# Mutating a minibinder against a Pseudoalteromonas 4'-phosphopantetheinyl transferase

The site on this Pseudoalteromonas 4'-phosphopantetheinyl transferase posed a problem of mixed chemistry. Aromatic and aliphatic side chains on its strands and loops lay beside charges and exposed backbone, so a binder had to cover greasy surface without stranding polar groups. Every structure and binding effect described here was computed, not measured.

Target sequence: MISPHTSAPVGEACVSPTVYIGRSVDNAIRSVPRLAQGLVVKQLSRTLATLALERASPTSLIRLAHTTNGQPYGEPGKGQPKVPLSISHSGPWAAVACAAHPVGIDLQVYRGFSAGAQQQIFCDKAKPISLVAQTARWSVREAYLKSFGRGLPFDLPDIAIQKYNTRGATEYGRVYTHSASLAPASYWLWHTLYFCCAVCITGDWDINPTLSFHIGK

Starting design, an 89-residue minibinder: MKLTIEQLEVLADYVVSKMFMAAKSKSEYRKYVKNFDSDLFAENRSDFVEENPDLKDEETFEEFIKLVKARLRRFYELLDGNDDFDDLF

Computed backbone of the complex, before any changes:
């Protein structure tokens, strides 16, 4: 039987996160003690988050807030729902995702993974995969788990990534666990020369293959 | 205000990242980087200045373009001979 909701011409705007990416300047990082260098990129992350919230609701003030577990969200005025938000940074890069639904983002400068992490992340012993592919699988996994508001526990279940297609440099599809304890999510994954980045929105949504991107500013 | 060399490097990283995101394949990106070695970049100066008015100064723009071209050349070299980057598309 074909779906009782014939695929309505729902297209697009109902699930599409907005992403902001920025880079700190190298001189600002090197000009502080090593102990404080993480604070420079963290401040960039807060600036990007504030920008994202201002643009998400230009007529009302939405402030960056955190749960007791430290997870960020947009706090609106009384009577309005919280704005889903996720933040990531890697090296000098920071990224923020904002959406109408629970969202997770993970930006990862390309890196190798230990043999133990590779076994845990990939579960596939057939072929070695490239550094880019390792980083991409890690980013999708991290973004998926962050979309539930959980931290980064290392005893995570195996995840499966089902690619639907690509649009330009953006891969998109479905991510889920083989355990039945977590809902599936929609994902977007893209690359630059320096990093890959994944965004997940929990739920079974129609996917707009085009992300709203802002790099810089 | 004048942009520092470090700020120009960040802008160059942004431009290269946006151009990579626009490419639909490794082959298409190679075309971008080869064309970027020509005068094509100067033909698009007004677009860059519209997007970032701080590039209006000609000496600043020339330095910016050198930084962008260097990054594109390095990326082309990384794509062309490095198995680590085979999965980018």
């Amino acid at each position: 039987m074909i779906s009782p909701h014939t695929s309505a011409p729902v297209g697009e705007a109902c699930v599409s996160p907005t992403v902001y990416i920025g880079r700190s300047v190298d001189n600002a990082i090197r000009s502080v003690p090593r102990l404080a260098q993480g604070l420079v990129v963290k401040q960039l992350s807060r600036t990007l988050a504030t920008l994202a919230l201002e643009r998400a609701s230009p007529t009302s003030l939405i402030r960056l807030a955190h749960t007791t577990n430290g997870q960020p969200y947009g706090e609106p005025g009384k009577g309005q729902p919280k704005v889903p938000l996720s933040i990531s940074h890697s090296g000098p890069w920071a990224a923020v995702a904002c959406a109408a639904h629970p969202v997770g983002i993970d930006l990862q400068v390309y890196r190798g993974f230990s043999a133990g992490a590779q076994q845990q992340i990939f579960c596939d012993k057939a072929k070695p995969i490239s550094l880019v592919a390792q980083t991409a699988r890690w980013s999708v996994r991290e973004a998926y788990l962050k979309s539930f508001g959980r931290g980064l526990p290392f005893d995570l279940p195996d995840i499966a990534i089902q690619k639907y297609n690509t649009r330009g440099a953006t891969e998109y599809g479905r991510v889920y666990t083989h355990s039945a304890s977590l809902a599936p999510a929609s994902y977007w994954l893209w690359h630059t020369l320096y990093f890959c980045c994944a965004v997940c929105i929990t739920g079974d949504w129609d996917i707009n293959p085009t992300l709203s991107f802002h790099i810089g500013k | 205000m004048k942009l520092t060399i470090e700020q120009l490097e960040v802008l160059a990283d942004y431009v290269v990242s946006k151009m990579f995101m626009a490419a639909k394949s490794k082959s298409e990106y190679r075309k971008y980087v080869k064309n970027f070695d020509s005068d094509l970049f100067a033909e698009n100066r007004s677009d860059f200045v519209e997007e970032n008015p701080d590039l209006k100064d000609e000496e600043t723009f020339e330095e910016f373009i050198k930084l962008v071209k260097a990054r594109l050349r390095r990326f082309y070299e990384l794509l062309d001979g490095n198995d680590d980057f085979d999965d980018l598309f």

The binder met the target mainly through helix 1, with further contacts from helix 4 and the C-terminal tail. Mutations always refer to the binder, and each mutant was built on and compared with the best design so far.

## Helix 1, helix 4 and the tail

Y14S+M21L seemed, in the prediction, to hurt binding badly. In helix 1, Tyr14 had lain against the target's Gly22, Arg23, Trp93, Ile215 and Gly216 and hydrogen-bonded to the Arg23 backbone, while Met21 had touched the target's Trp190 and Phe213. The mutant found no reliable pose. Serine lacks the ring's reach and leucine is stiffer than methionine, so either could have been responsible.

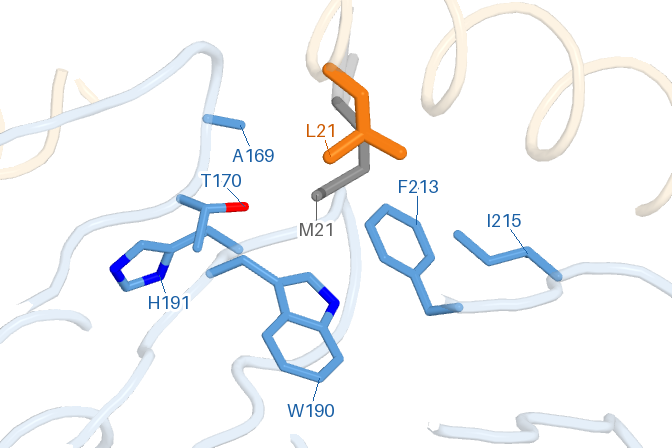
M21L near the target's Trp190 and Phe213, with the old side chain gray, the new one orange and target residues blue. In every panel, a dashed line is a polar contact in that particular model; the discussion ignores those that don't recur across predictions.

In this binder, F75L+F85N sharply reduced predicted binding. Phe75 in helix 4 had rested on the target's Leu193, and Phe85 in the tail on the target's Tyr110 and Val132. No dependable complex emerged, perhaps because a smaller hydrocarbon and a polar amide covered those nonpolar groups poorly.

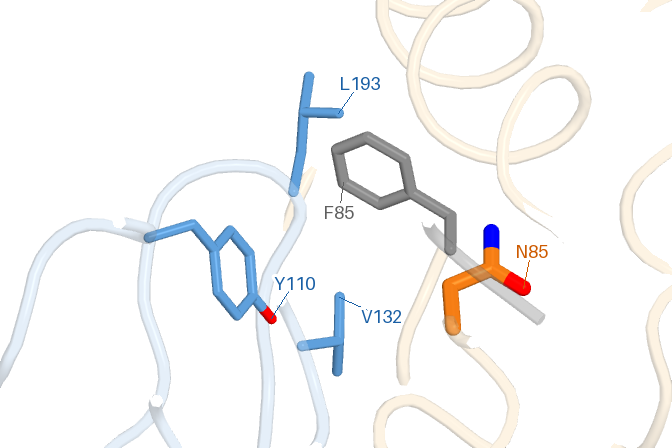
F85N overlaid on the earlier pose, near the target's Tyr110, Val132 and Leu193.

Modelling placed K18A+M19V far below the best design so far. In helix 1, Lys18 had leaned on the target's Ile215, whereas Met19 had no steady contact. The pose became uncertain. Alanine removed lysine's long hydrocarbon stem and valine is a poor helix former, either of which might have mattered.

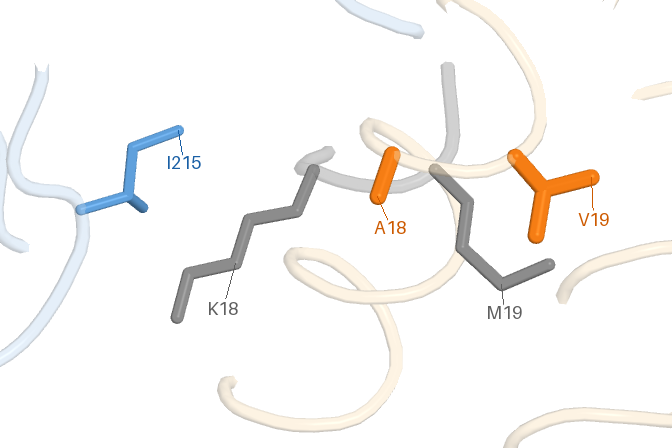
K18A+M19V overlaid on the earlier pose, near the target's Ile215.

Taking on K18L+D87S brought a large predicted loss of binding. Leucine kept a greasy side chain where Lys18 had met the target's Ile215, but dropped the charge. Serine replaced a tail aspartate that had hydrogen-bonded to the target's Ser130 and touched its Ala133. Without a trustworthy pose, the two effects could not be told apart.

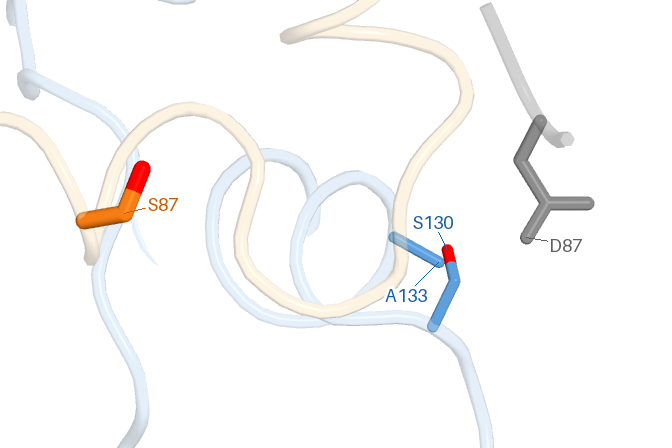
D87S overlaid on the earlier pose, near the target's Ser130 and Ala133.

## Along the face of helix 1

E6T+M21F appeared to do great harm to modelled binding. Glu6, early in helix 1, had touched the target's Asn27, and no firm placement was found once it was shortened and Met21 enlarged. A rigid ring may have fitted against the target's Trp190 and Phe213 less easily than flexible methionine.

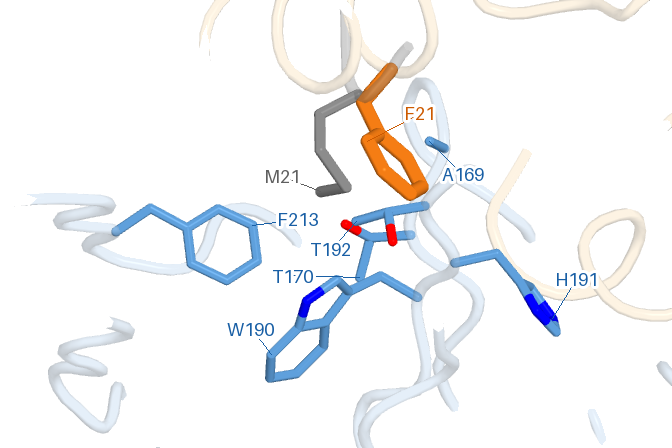
M21F overlaid on the earlier pose, near the target's Trp190, Thr192 and Phe213.

F20Q+D84S lowered predicted binding steeply. Phe20 in helix 1 had covered the target's His191 and Thr192. Asp84 in the tail had touched the target's Leu131 and formed a backbone-to-backbone hydrogen bond with its Val132. The mutant did not dock convincingly. Serine could in principle keep a backbone bond, which cast some suspicion on the lost ring.

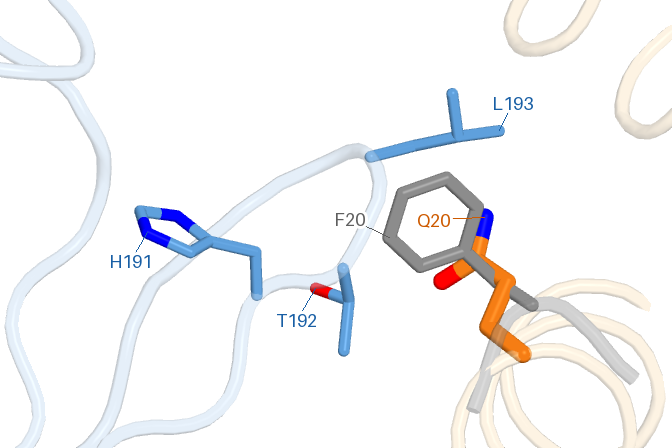
F20Q near the target's His191, Thr192 and Leu193.

Y14L+F75D ranked far beneath the best design so far in the prediction, with no credible pose. Leucine could not supply Tyr14's hydrogen bond to the target's Arg23 backbone. Aspartate put a charge where Phe75 had met the target's Leu193, probably a costly place to shed water.

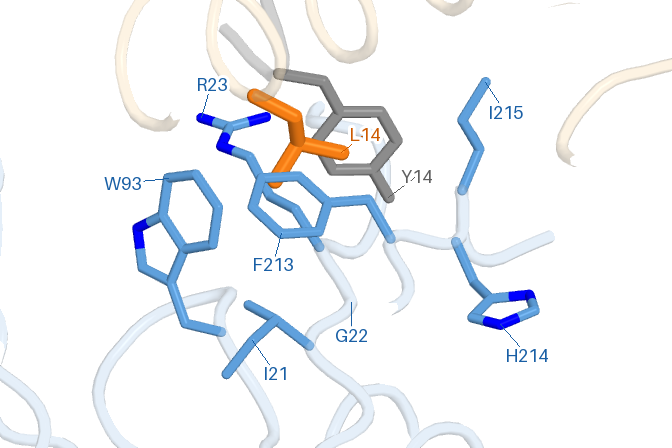
Y14L near the target's Gly22, Arg23 and Trp93.

With F20Q+M21F, the expected result was a heavy loss of binding. This pair moved the ring one step along helix 1, leaving an amide in the position that had faced the target's His191 and Thr192, and phenylalanine in the one that had faced its Trp190 and Phe213. The pose was again unresolved, suggesting that aromatic bulk could not simply be relocated.

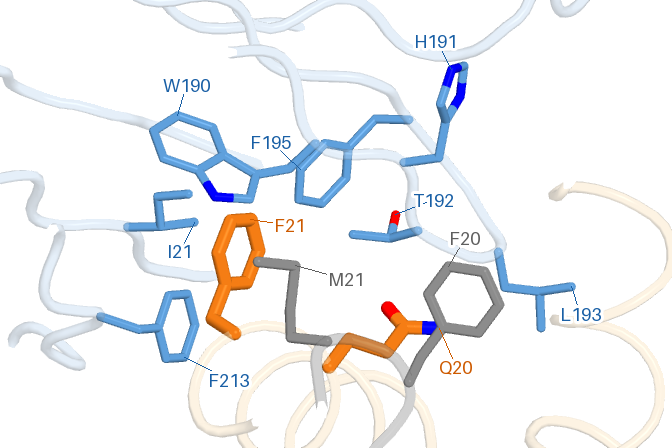
F20Q+M21F near the target's Trp190, His191, Thr192 and Phe213.

## The helical body and the interface edges

N44K+K56F looked very damaging to predicted binding. Neither Asn44 in helix 3 nor Lys56 in a loop had steadily touched the target, yet the mutant had no reliable pose. Contacts did not explain this. The starting pose may have been easy to upset, a reason to read the earlier losses cautiously.

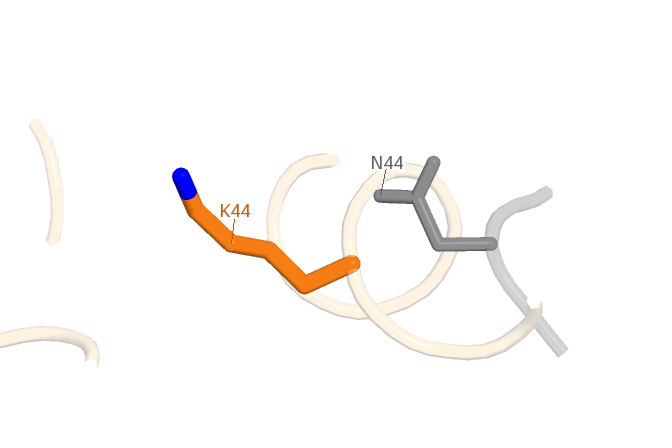
N44K overlaid on the earlier pose, with no target residue close enough to draw.

E6I+S17A greatly weakened computed binding. Both mutations removed polar groups from helix 1, where Glu6 had met the target's Asn27 and Ser17 its Thr192. No convincing complex remained. These polar neighbours may have preferred polar partners, although neither binder residue had shown a hydrogen bond.

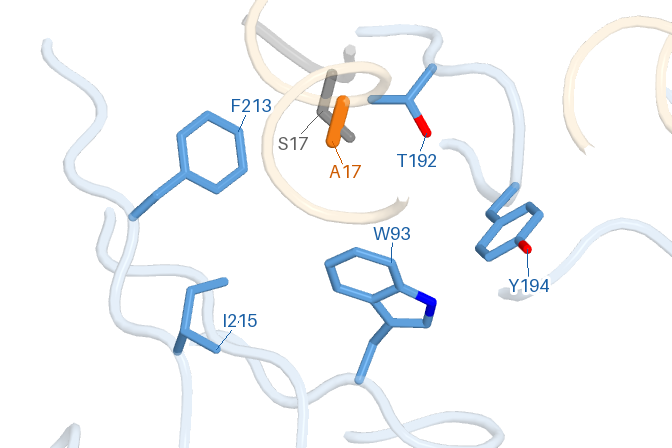
S17A near the target's Trp93, Thr192 and Tyr194.

The prediction put Y29F+E50K above the best design so far, and both mutations were carried forward. Neither position 29 in helix 2 nor position 50 in helix 3 touched the target steadily, before or after. Elsewhere, the binder's Phe20 and Leu79 gained packing on the target's Leu193, and its Phe75 on the target's Tyr194. Removing a hydroxyl and reversing a charge may have let the helices settle against that loop, but neither change could be credited alone.

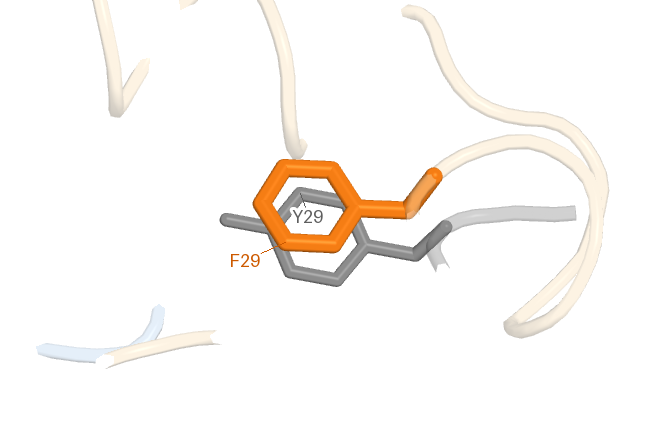
Y29F, with no target residue close enough to draw.

Adopting F48L+L88V gave a predicted improvement in binding, and this pair was also kept. Position 48 in helix 3 stayed clear of the target. In the tail, Leu88 had touched the target's His191, and the shorter valine touched its Ala169 as well. Helix 1 seemed to shift: Val10 and Leu11 gained the target's Ile215, and Tyr14 gained the target's Phe213 while giving up packing on its Arg23 and Gly216. The binder's Asp13 also lost packing on that arginine. Closer nonpolar fit was a plausible explanation.

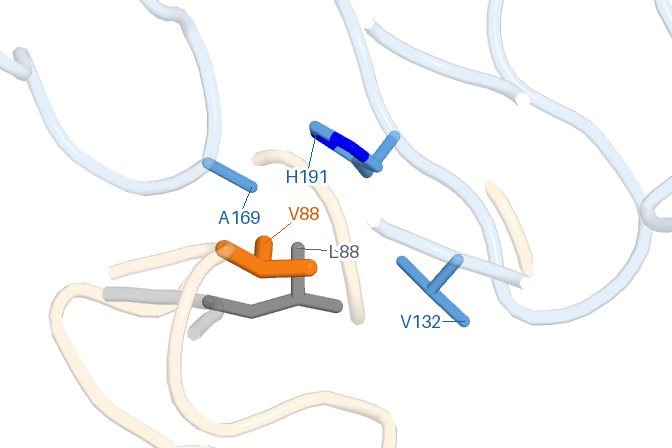
L88V near the target's Val132, Ala169 and His191.

## The middle of helix 1

L11W+D87P seemed to cost a great deal of predicted binding. Leu11 had packed on the target's Ile215, while Asp87 in the tail now only grazed the target's Ile129 and Ala133. The mutant had no dependable pose. Tryptophan may have crowded the helix contact, or proline may have constrained the tail.

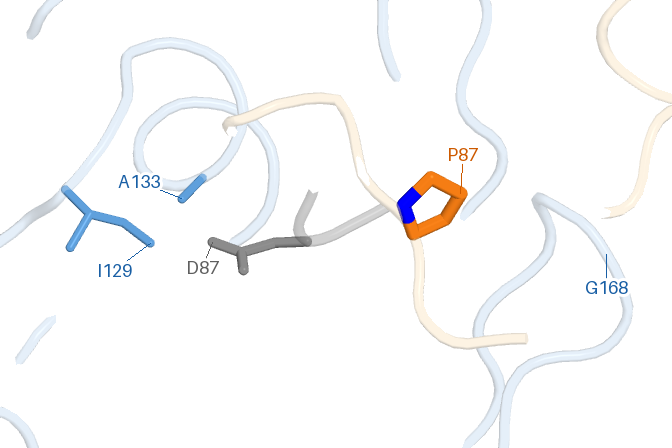
D87P overlaid on the earlier pose, near the target's Ile129, Ala133 and Gly168.

In this updated binder, Y14L+F75D cut predicted binding severely, although this time a pose survived. Leu14 kept the target's Trp93 and Phe213 but lost its Gly22, His214 and Ile215, along with tyrosine's hydrogen bonds to the Arg23 and His214 backbones. Asp75 still touched the target's Leu193 and traded packing on its Tyr194 for a hydrogen bond. The binder's Asp13 lost its salt bridge to the target's Arg23. New polar contacts, including one from the binder's Glu6 to the target's Asn27 backbone, apparently did not compensate.

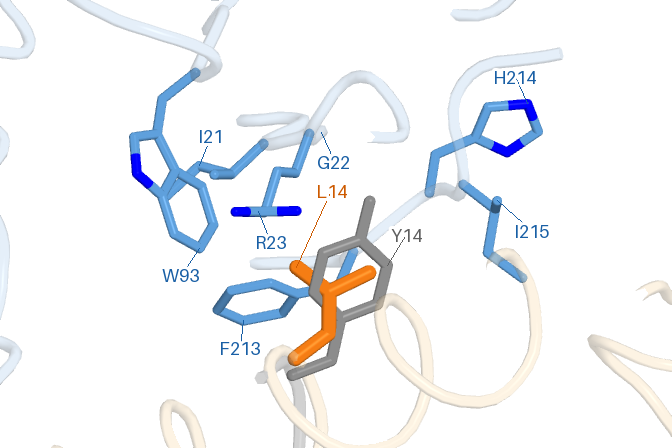
Y14L near the target's Arg23, Trp93, Phe213 and His214.

Y14L+K24E was computed to fall far below the best design so far. Leu14 again kept only the target's Trp93 and Phe213, without the backbone hydrogen bonds. In the loop after helix 1, Lys24 had brushed the target's Gly168, and glutamate merely brushed Gly168 and Arg167. The binder's Glu6 gained a salt bridge to the target's Arg30, but its Asp13 lost the target's Trp93. The recurring losses suggested that position 14 needed tyrosine's size and hydroxyl, though it was never mutated alone.

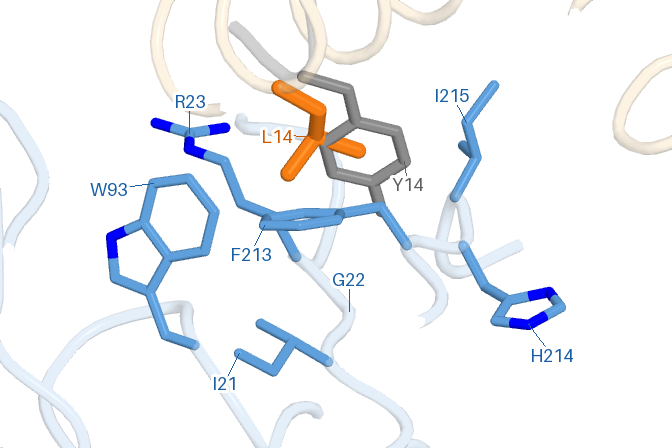
Y14L near the target's Gly22, Arg23, His214 and Ile215.

Introducing K18E+L78Y led to a large modelled loss of binding. Lys18 had by now come to rest on the target's Phe213, and Leu78 in helix 4 had no steady contact. No secure pose was found. Glutamate offered that ring less hydrocarbon and the opposite charge, while tyrosine might have disturbed the binder's own packing.

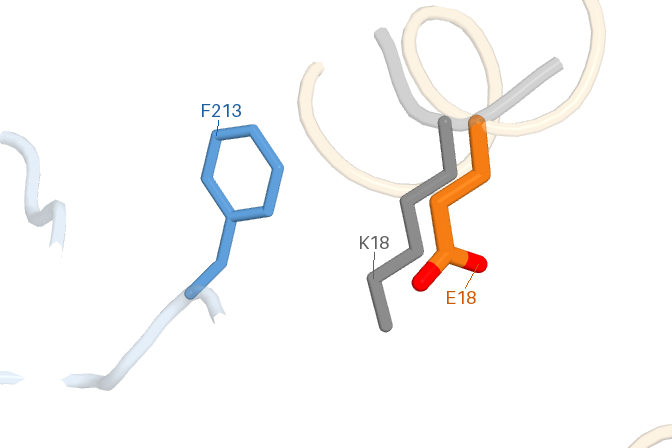
K18E overlaid on the earlier pose, near the target's Phe213.

## The loop after helix 1

K24E+S46P appeared to impair predicted binding severely. Where lysine had only skimmed the target's Gly168, Glu24 hydrogen-bonded to its backbone. Position 46 stayed away from the target, but proline could have distorted helix 3. The binder's Val10 lost the target's Ile215 and its Tyr14 lost the target's Gly22, consistent with a less well seated helix 1.

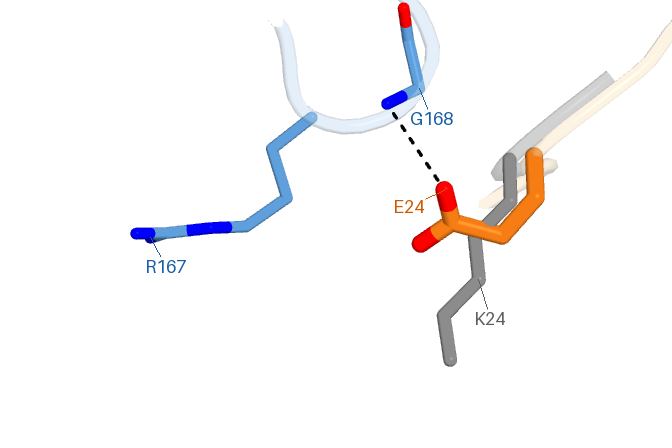
K24E near the target's Arg167 and Gly168.

K24E+D54E strongly reduced expected binding. Glu24 made only glancing contact with the target's Arg167 and Gly168, while Glu54, at a loop position previously out of contact, formed a salt bridge with the target's Lys217. The binder's Gln7 gained a hydrogen bond to the target's Gly216 backbone. However, its Ser17 and Met21 both lost the target's Phe213, and Met21 exchanged the target's Thr192 for Thr170. Peripheral polar gains seemed to come at the expense of central packing.

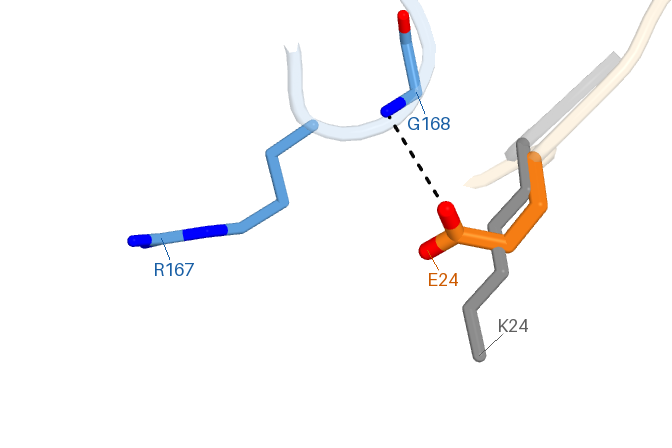
K24E beside the target's Arg167 and Gly168.

## What the site asked of a binder

The best design overall carried Y29F+F48L+E50K+L88V. It was predicted to bind far better than the start, with a confidently modelled interface in which Phe29 now also touched the target's Leu193.

Final design: MKLTIEQLEVLADYVVSKMFMAAKSKSEFRKYVKNFDSDLFAENRSDLVKENPDLKDEETFEEFIKLVKARLRRFYELLDGNDDFDDVF

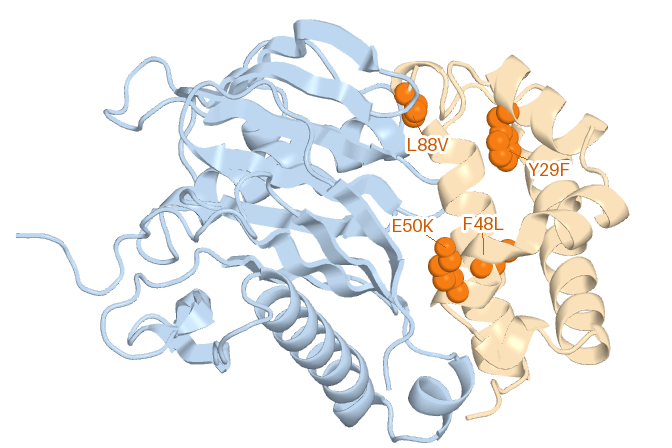
The whole final complex, with the target pale blue, the binder pale orange and side chains that differ from the start as orange spheres.

The predictions favored an interface carried by helix 1. The binder's Tyr14 supplied a ring for the target's Trp93, Phe213 and Ile215 and a hydroxyl for its Arg23 and His214 backbones. Asp13 supplied an acid for the target's Arg23 and Tyr194. Aliphatic Val10 and Leu11 covered the target's Ile215, while small Ser17, long Lys18 and flexible Met21 met its Phe213.

The models also favored surrounding the target's Leu193 with nonpolar binder side chains: Phe20, Phe29, Phe75, Leu79 and Phe85. In the tail, compact Val88 suited the target's Ala169 and His191.

Mutants fared poorly in the predictions when they shrank the aromatics at binder positions 14, 20, 75 or 85 or made them polar, replaced Lys18 or Met21, put glutamate at 24, or introduced proline. Extra polar contacts did not rescue lost packing. Because all mutations came in pairs, these preferences remained inferences about single positions.